Client: Which surface of the target, a DUF2442 domain-containing protein from Eubacteriales, does this minibinder cover?

Consultant: It covers the strands near the target's N-terminus and a second patch of aromatic and acidic side chains further along the chain. The structures and binding effects I describe are a prediction model's informed guesses, not measurements.

Client: Here is the target: MYIIDDVAYAEDSRPALRVCGVRPLPNHRLWVRFNDGNAKEVDFTPILNDPAFIPLQDEKVFSRAYLDFNTVVWDDGKIDISPDWLYKNGVTVDSVMPA

And the starting binder, our first baseline: SSASRGTLTVTVNGKTYEYEYRIFQDGDSYEALAREKGDPPNEIVLELFVDPNGNPLVRLEKDEPELHELAKKLIEKVKEVRQ

Co-folded model of the target and the binder:
Amino acid sequence: MYIIDDVAYAEDSRPALRVCGVRPLPNHRLWVRFNDGNAKEVDFTPILNDPAFIPLQDEKVFSRAYLDFNTVVWDDGKIDISPDWLYKNGVTVDSVMPA
Amino acid sequence: SSASRGTLTVTVNGKTYEYEYRIFQDGDSYEALAREKGDPPNEIVLELFVDPNGNPLVRLEKDEPELHELAKKLIEKVKEVRQ
Repeated sequence: MYIIDDVAYAEDSRPALRVCGVRPLPNHRLWVRFNDGNAKEVDFTPILNDPAFIPLQDEKVFSRAYLDFNTVVWDDGKIDISPDWLYKNGVTVDSVMPA
Repeated sequence: SSASRGTLTVTVNGKTYEYEYRIFQDGDSYEALAREKGDPPNEIVLELFVDPNGNPLVRLEKDEPELHELAKKLIEKVKEVRQ
């Protein structure tokens, strides 16, 4: 860590975990590719009743997932989920993007 | 909300840079990302993490003076969102 004008900067230039691919799957699941090359399948059913994610109960809303600043978002960017959460809660799968 | 994304300008040595940014909240912590405005979107050049106590840490792609100024402005934007 180094300081410039009272602001702390990280010395490590290692890229943060980011999402570089997303595909909606049936039954409130996503396929997600990360910038480390890994892909995960993530089941959202455990969190669909959380207030922030209630709109995702509608499959039409859920299926319109997209990337903004390498982060998965829905509903014109009003709903988002961190790459770290997806990585921690997903199951590793084949890196080939599903059709 | 509109407070979670926007544009910022920075002027260093007579050159003006225009950035777009987005702020994400995760619990009591925040992550803000910025890139030079462009179409197609440019690469992210700055990442800001603000811990639950409000302490910022900045990660830069390059250590350039215009990004130091951007960092200061973006920290202020996150403070506004936190209030």

Would you expect F24A with A34L to help it engage the target?

Consultant: No, the pair should hinder engagement severely. The binder's Phe24 rests against target Thr71 and Asp80, while its Ala34 only grazes target Phe69. The variant has no reliable pose, and either swap could be responsible.

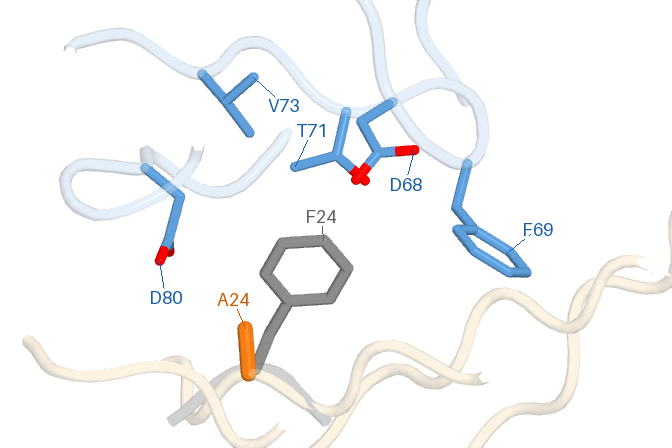
F24A laid onto the earlier pose near target Phe69, Thr71 and Asp80, with the old side chain gray, the new one orange and target residues blue. Throughout, dashed lines are the polar contacts of just the one model drawn; the text goes by what most predictions agree on, which may be fewer bonds.

Client: For E43D, which way does binding move?

Consultant: Neither way, by prediction, so the baseline stays. Neither acid makes a lasting target contact from this binder loop, which may be why shortening it is tolerated.

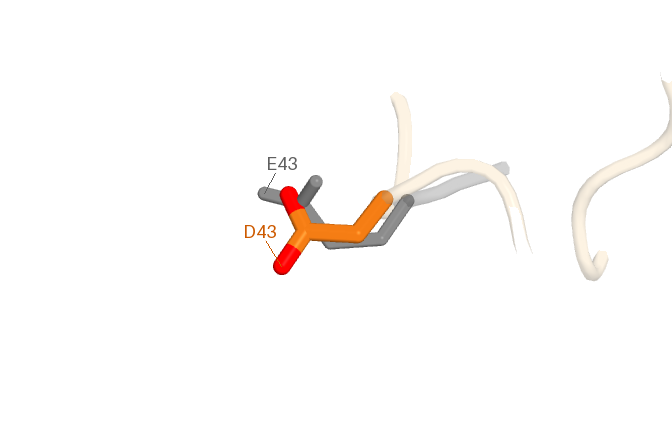
E43D, with no target residue near enough to draw.

Client: I need something at least as good as the baseline. Does A71M clear that bar?

Consultant: No, it is predicted to fall short. Both side chains reach target Tyr9 from the binder's helix, but with methionine, binder Leu60 loses Tyr9 and His68 loses target Ile4. The extra bulk may push these neighbours away, despite new contacts elsewhere.

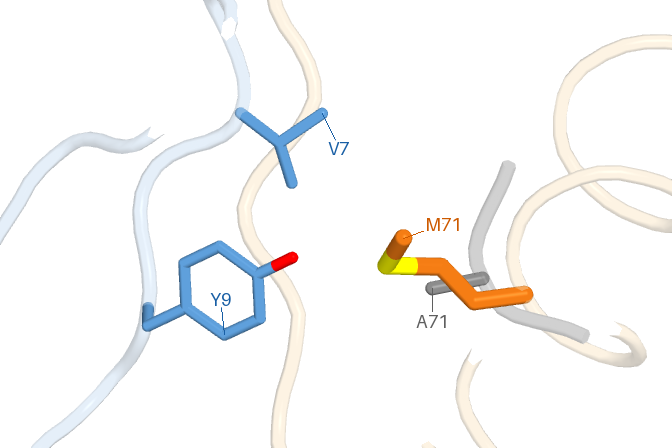
A71M beside target Val7 and Tyr9.

Client: Would F24H compromise the binder's hold?

Consultant: Yes, the modelled hold weakens. Histidine gives up the packing on target Thr71 and only brushes Asp80. Binder Arg22 gains a salt bridge to Asp80, but the larger, less polar phenyl ring seems to cover this spot better.

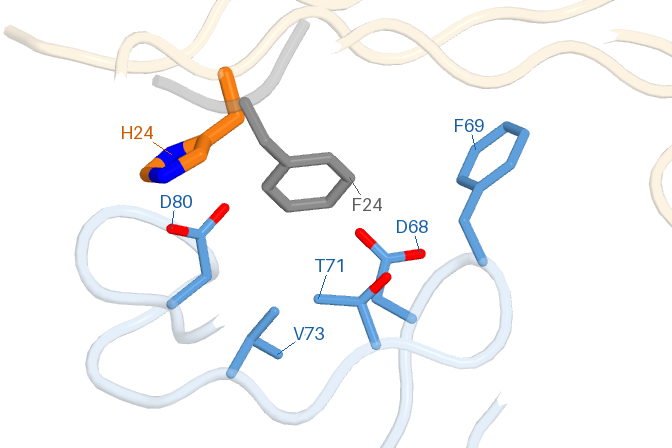
F24H near target Phe69, Thr71 and Asp80.

Client: Should L33Q help engagement?

Consultant: No, it should hinder it. Glutamine still lies against target Phe69, but a polar amide probably suits that ring less than leucine does. Nearby salt bridges rearrange, and binder Phe24 loses its packing on target Thr71 and Asp80.

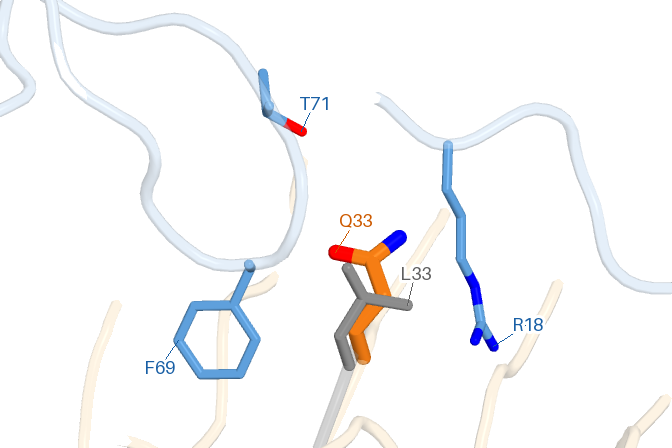
L33Q near target Arg18, Phe69 and Thr71.

Client: What direction does binding take with L57N and R59K?

Consultant: No real change is predicted, so we keep the baseline. Binder Leu57 lies across target Met1, Ala8, Tyr9 and Ala10, a patch asparagine hardly reaches. Lysine keeps the packing on target Ala10 and moves the hydrogen bond from the backbone of Asp12 to that of Arg14. The swaps may each be harmless, or may offset one another.

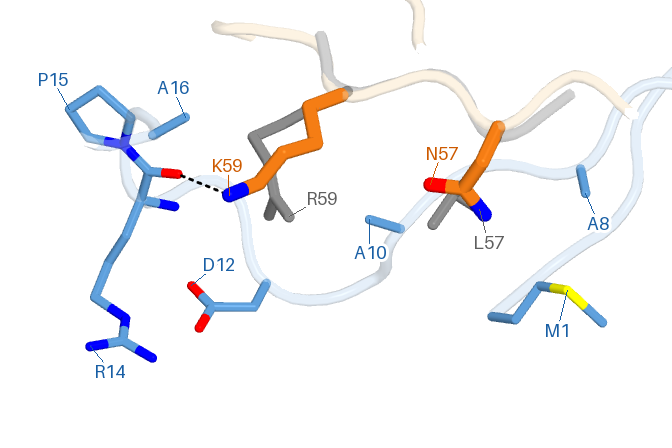
L57N and R59K near target Met1, Ala8, Ala10, Asp12 and Arg14.

Client: Is P56A at least as good as the baseline?

Consultant: Yes, it matches it in the predictions, without replacing it. Proline and alanine both just skim target Ala8, so little seems to depend on this side chain.

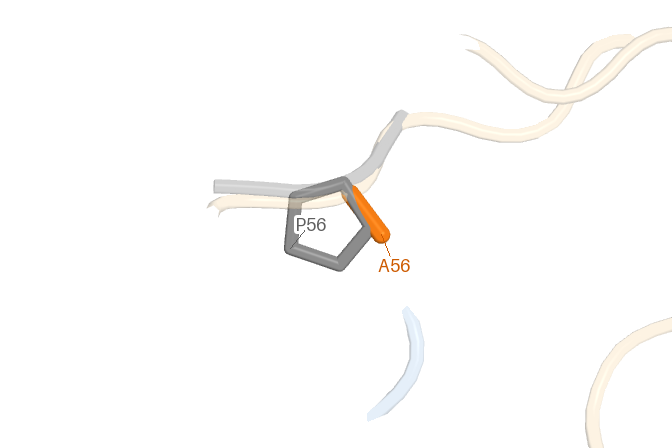
P56A, with no target residue in drawing range.

Client: Would L33A with K72L loosen the hold?

Consultant: Yes, it is expected to. Alanine still meets target Phe69 but offers it less surface, and leucine cannot make binder Lys72's salt bridge to target Asp5. Either loss could explain the decline.

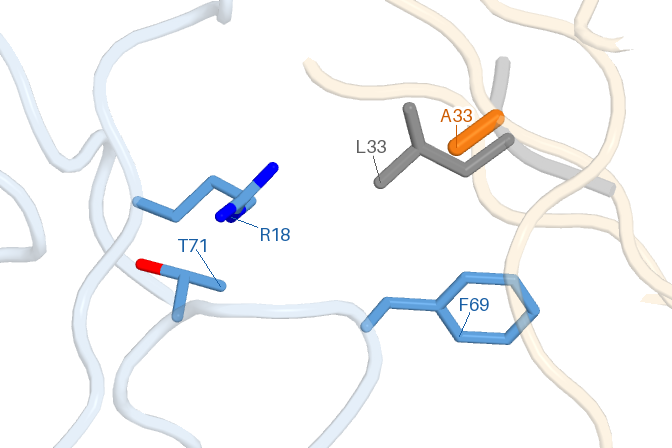
L33A near target Arg18, Phe69 and Thr71.

Client: Would you expect R22L with F24H to help?

Consultant: No, engagement should suffer. Leucine packs against target Phe69 and Thr71 but forfeits the arginine's salt bridge to Asp68 and hydrogen bond to the Gly77 backbone. Histidine now sits on target Ser82. F24H is unfavorable alone, so I can't assign the loss to R22L.

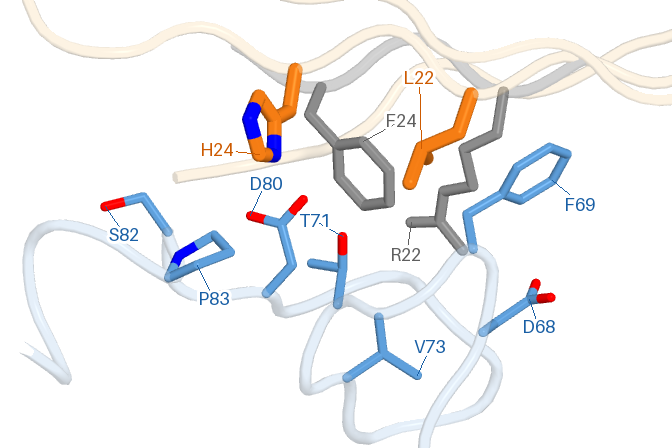
R22L and F24H near target Asp68, Phe69, Thr71, Asp80 and Ser82.

Client: And the direction for R22L with L57W?

Consultant: Sharply upward in predicted binding, making this the new baseline. Leu22 keeps only the packing on target Phe69, while Trp57 settles on target Ala8 and Ala10, whose small side chains plausibly leave room for a broad ring. The pose shifts: binder Ser1 reaches target Phe53 and Ser2 hydrogen-bonds to Asp80, though binder Arg5 loses its bridge to Asp68. This pair alone can't tell us which swap helps.

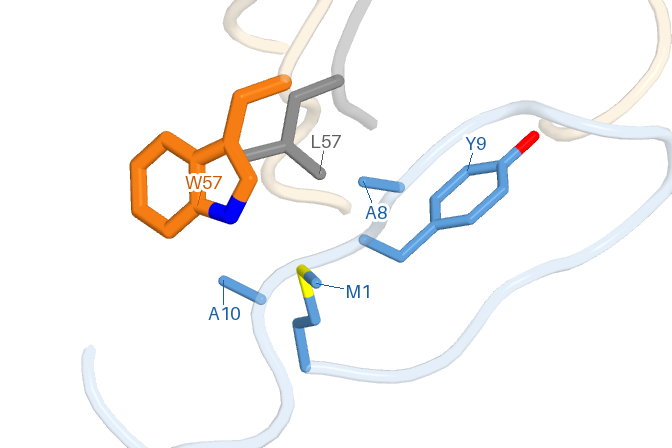
L57W beside target Met1, Ala8, Tyr9 and Ala10.

Client: Does W57L measure up to that baseline?

Consultant: No, it is predicted to fall far short, which singles out tryptophan as the source of the gain. Leucine touches target Met1 and Tyr9 as well as both alanines, so local contacts don't explain the difference. Binder Ser1 loses target Phe53 and Phe24 loses Asp80, suggesting that tryptophan helps seat the whole binder.

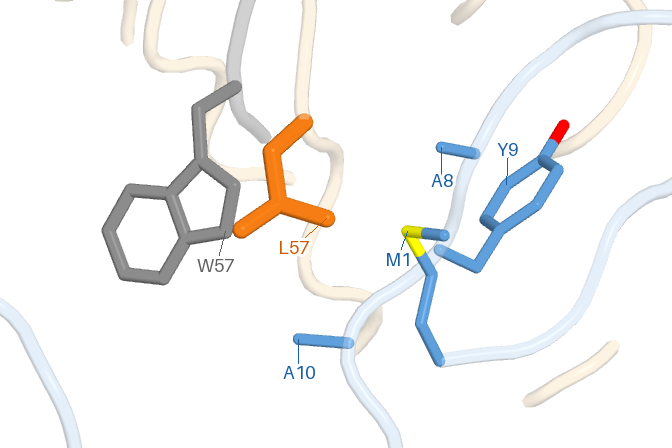
W57L beside target Met1, Ala8, Tyr9 and Ala10.

Client: Would D63L with I75V compromise the hold?

Consultant: Yes, badly, in the prediction. In the baseline, binder Asp63 is only marginally in touch with target Tyr2 and Ile4, and binder Ile75 leans on target Val7. The variant finds no dependable pose, so I can't separate the shortened helix contact from the loop's lost charge.

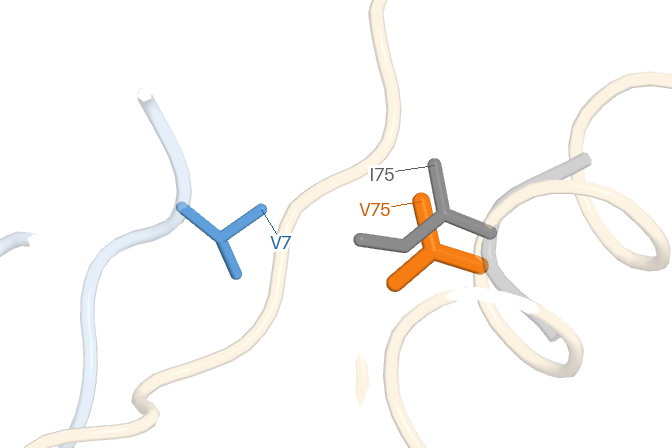
I75V laid onto the earlier pose beside target Val7.

Client: Should S1F improve engagement?

Consultant: No, it should hinder it greatly. Binder Ser1 touches target Phe53 and hydrogen-bonds to both the backbone and side chain of Asp80. Phenylalanine nestles among target Ile47, Asp50, Phe53 and Trp85 but drops those bonds. The added packing apparently can't replace that polar anchor.

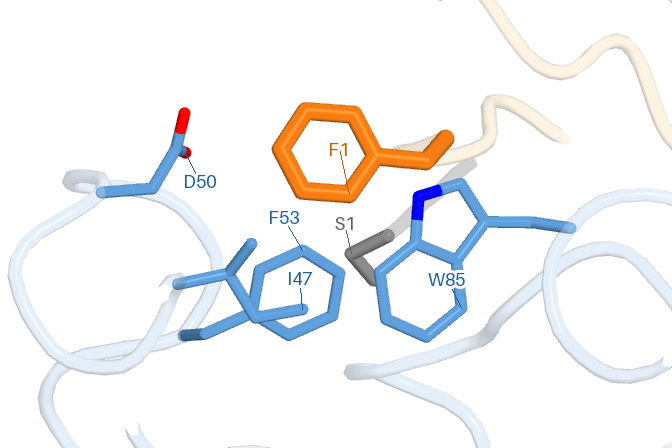
S1F near target Ile47, Asp50, Phe53 and Trp85, with the old binder laid onto the new pose.

Client: Which way does S1D with P56N take binding?

Consultant: Steeply downward, by prediction. Aspartate scarcely meets target Ala52 and Asp80, and binder Ser2 and Arg5 also lose their bonds to Asp80. Asn56 stays peripheral, as proline is. Repulsion between the aspartates is a plausible cause, though the swaps aren't separated.

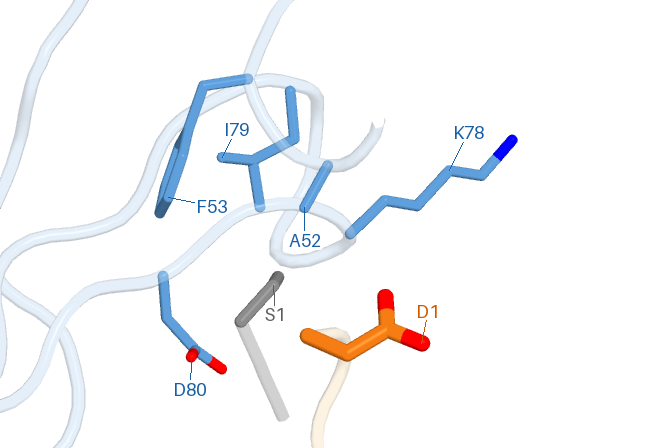
S1D near target Ala52, Phe53 and Asp80.

Client: Does R5K clear the baseline's bar?

Consultant: No, predicted binding is far poorer. Lysine keeps both the salt bridge to target Asp80 and the hydrogen bond to the Gly77 backbone, so the local contacts offer no explanation. Further off, binder Glu47 loses target Leu17, and binder Arg59 loses Arg14 and Ala16.

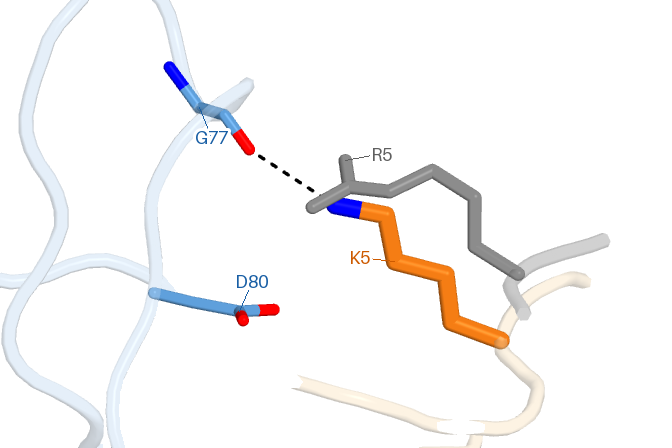
R5K beside target Gly77 and Asp80.

Client: Is L22T likely to weaken the hold?

Consultant: Yes, the modelled hold weakens drastically, with no trustworthy pose. Binder Leu22 packs against target Phe69, and threonine may be too short to cover that ring.

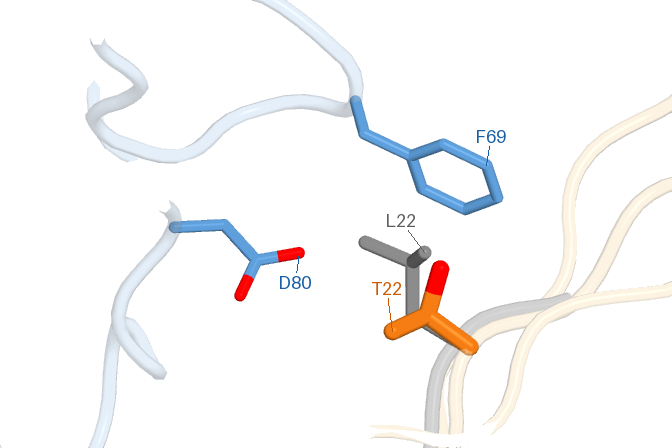
L22T laid onto the earlier pose near target Phe69 and Asp80.

Client: Would you expect F49M with K72I to help?

Consultant: No, they should do considerable harm. Methionine loses binder Phe49's packing on target Asp84, and isoleucine cannot form the salt bridge to target Asp5. The pose shifts, stripping binder Ser1 and Ser2 of contacts with target Phe53 and Asp80. Both variants lacking Lys72 fare worse, but each carries a second swap.

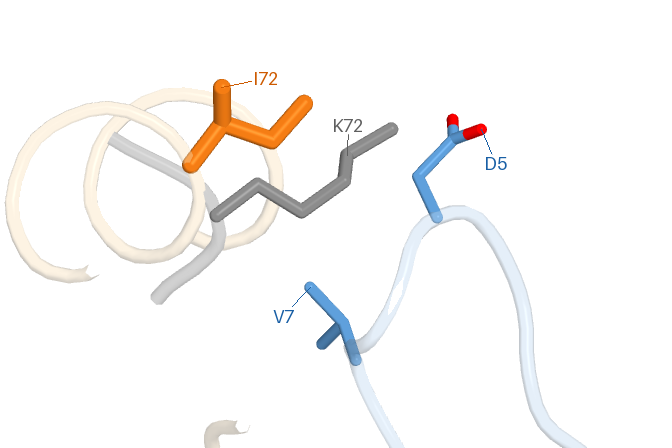
K72I beside target Asp5 and Val7.

Client: For A71P, which direction?

Consultant: Far downward in computed binding. Proline still contacts target Tyr9, but it lacks the backbone NH a helix needs and may distort the binder. Distant contacts go too, including binder Ser1 with target Phe53 and Leu33 with Pro83.

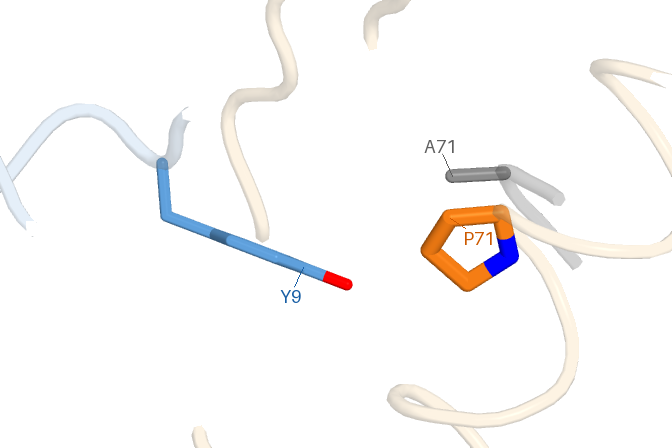
A71P beside target Tyr9.

Client: Is L22R at least the baseline's equal?

Consultant: Yes, it is predicted to surpass it, and it becomes the baseline. Arginine keeps leucine's packing on target Phe69 and adds salt bridges to Asp68 and Asp80. A long side chain with a positive tip seems to suit an aromatic ring flanked by acids.

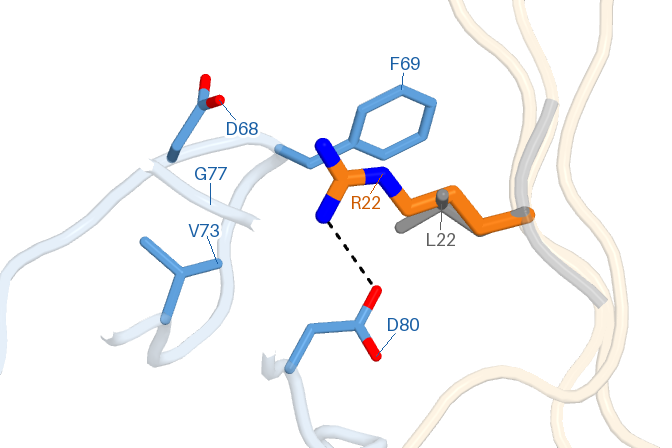
L22R near target Asp68, Phe69 and Asp80.

Client: Which design is best overall?

Consultant: That one, with far better predicted binding than the start and a confidently modelled interface. With Arg22 restored, its only net swap is L57W.

Its sequence is: SSASRGTLTVTVNGKTYEYEYRIFQDGDSYEALAREKGDPPNEIVLELFVDPNGNPWVRLEKDEPELHELAKKLIEKVKEVRQ

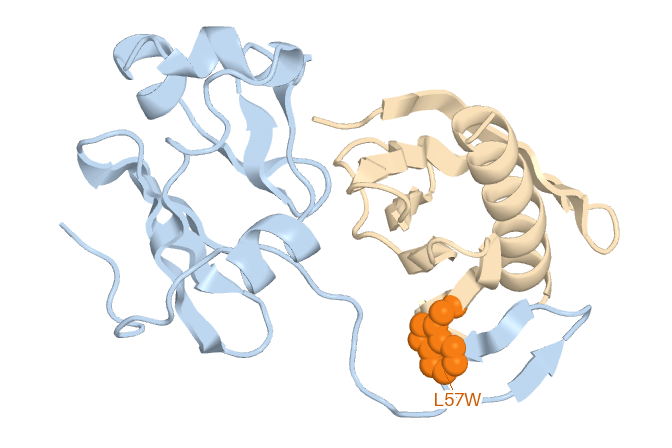
The final complex, target pale blue and binder pale orange, with the side chain that differs from the start as orange spheres.

Client: So what does this target want from a binder?

Consultant: Along the target's N-terminal strand, the predictions favor tryptophan at binder position 57, over Met1 and Ala8 to Ala10, next to Val58's backbone pairing with those alanines. Target Tyr9 is best met by a small, helix-friendly alanine at binder position 71. Keeping binder Lys72 against target Asp5 and Ile75 against Val7 looks prudent, though neither is changed alone.

Around target Asp68, Phe69 and Asp80, they favor arginines at binder positions 5 and 22, nonpolar packing from Phe24 and Leu33, and a small hydrogen-bonding serine at position 1. Binder positions 43 and 56 tolerate modest swaps in the starting design.

They argue against bulk or proline at binder position 71, polar replacements at 24 or 33, threonine at 22, lysine at 5, and an aromatic or, less certainly, an acid at 1. Keeping a residue's local contacts does not guarantee its predicted binding, so judge each swap by the whole interface.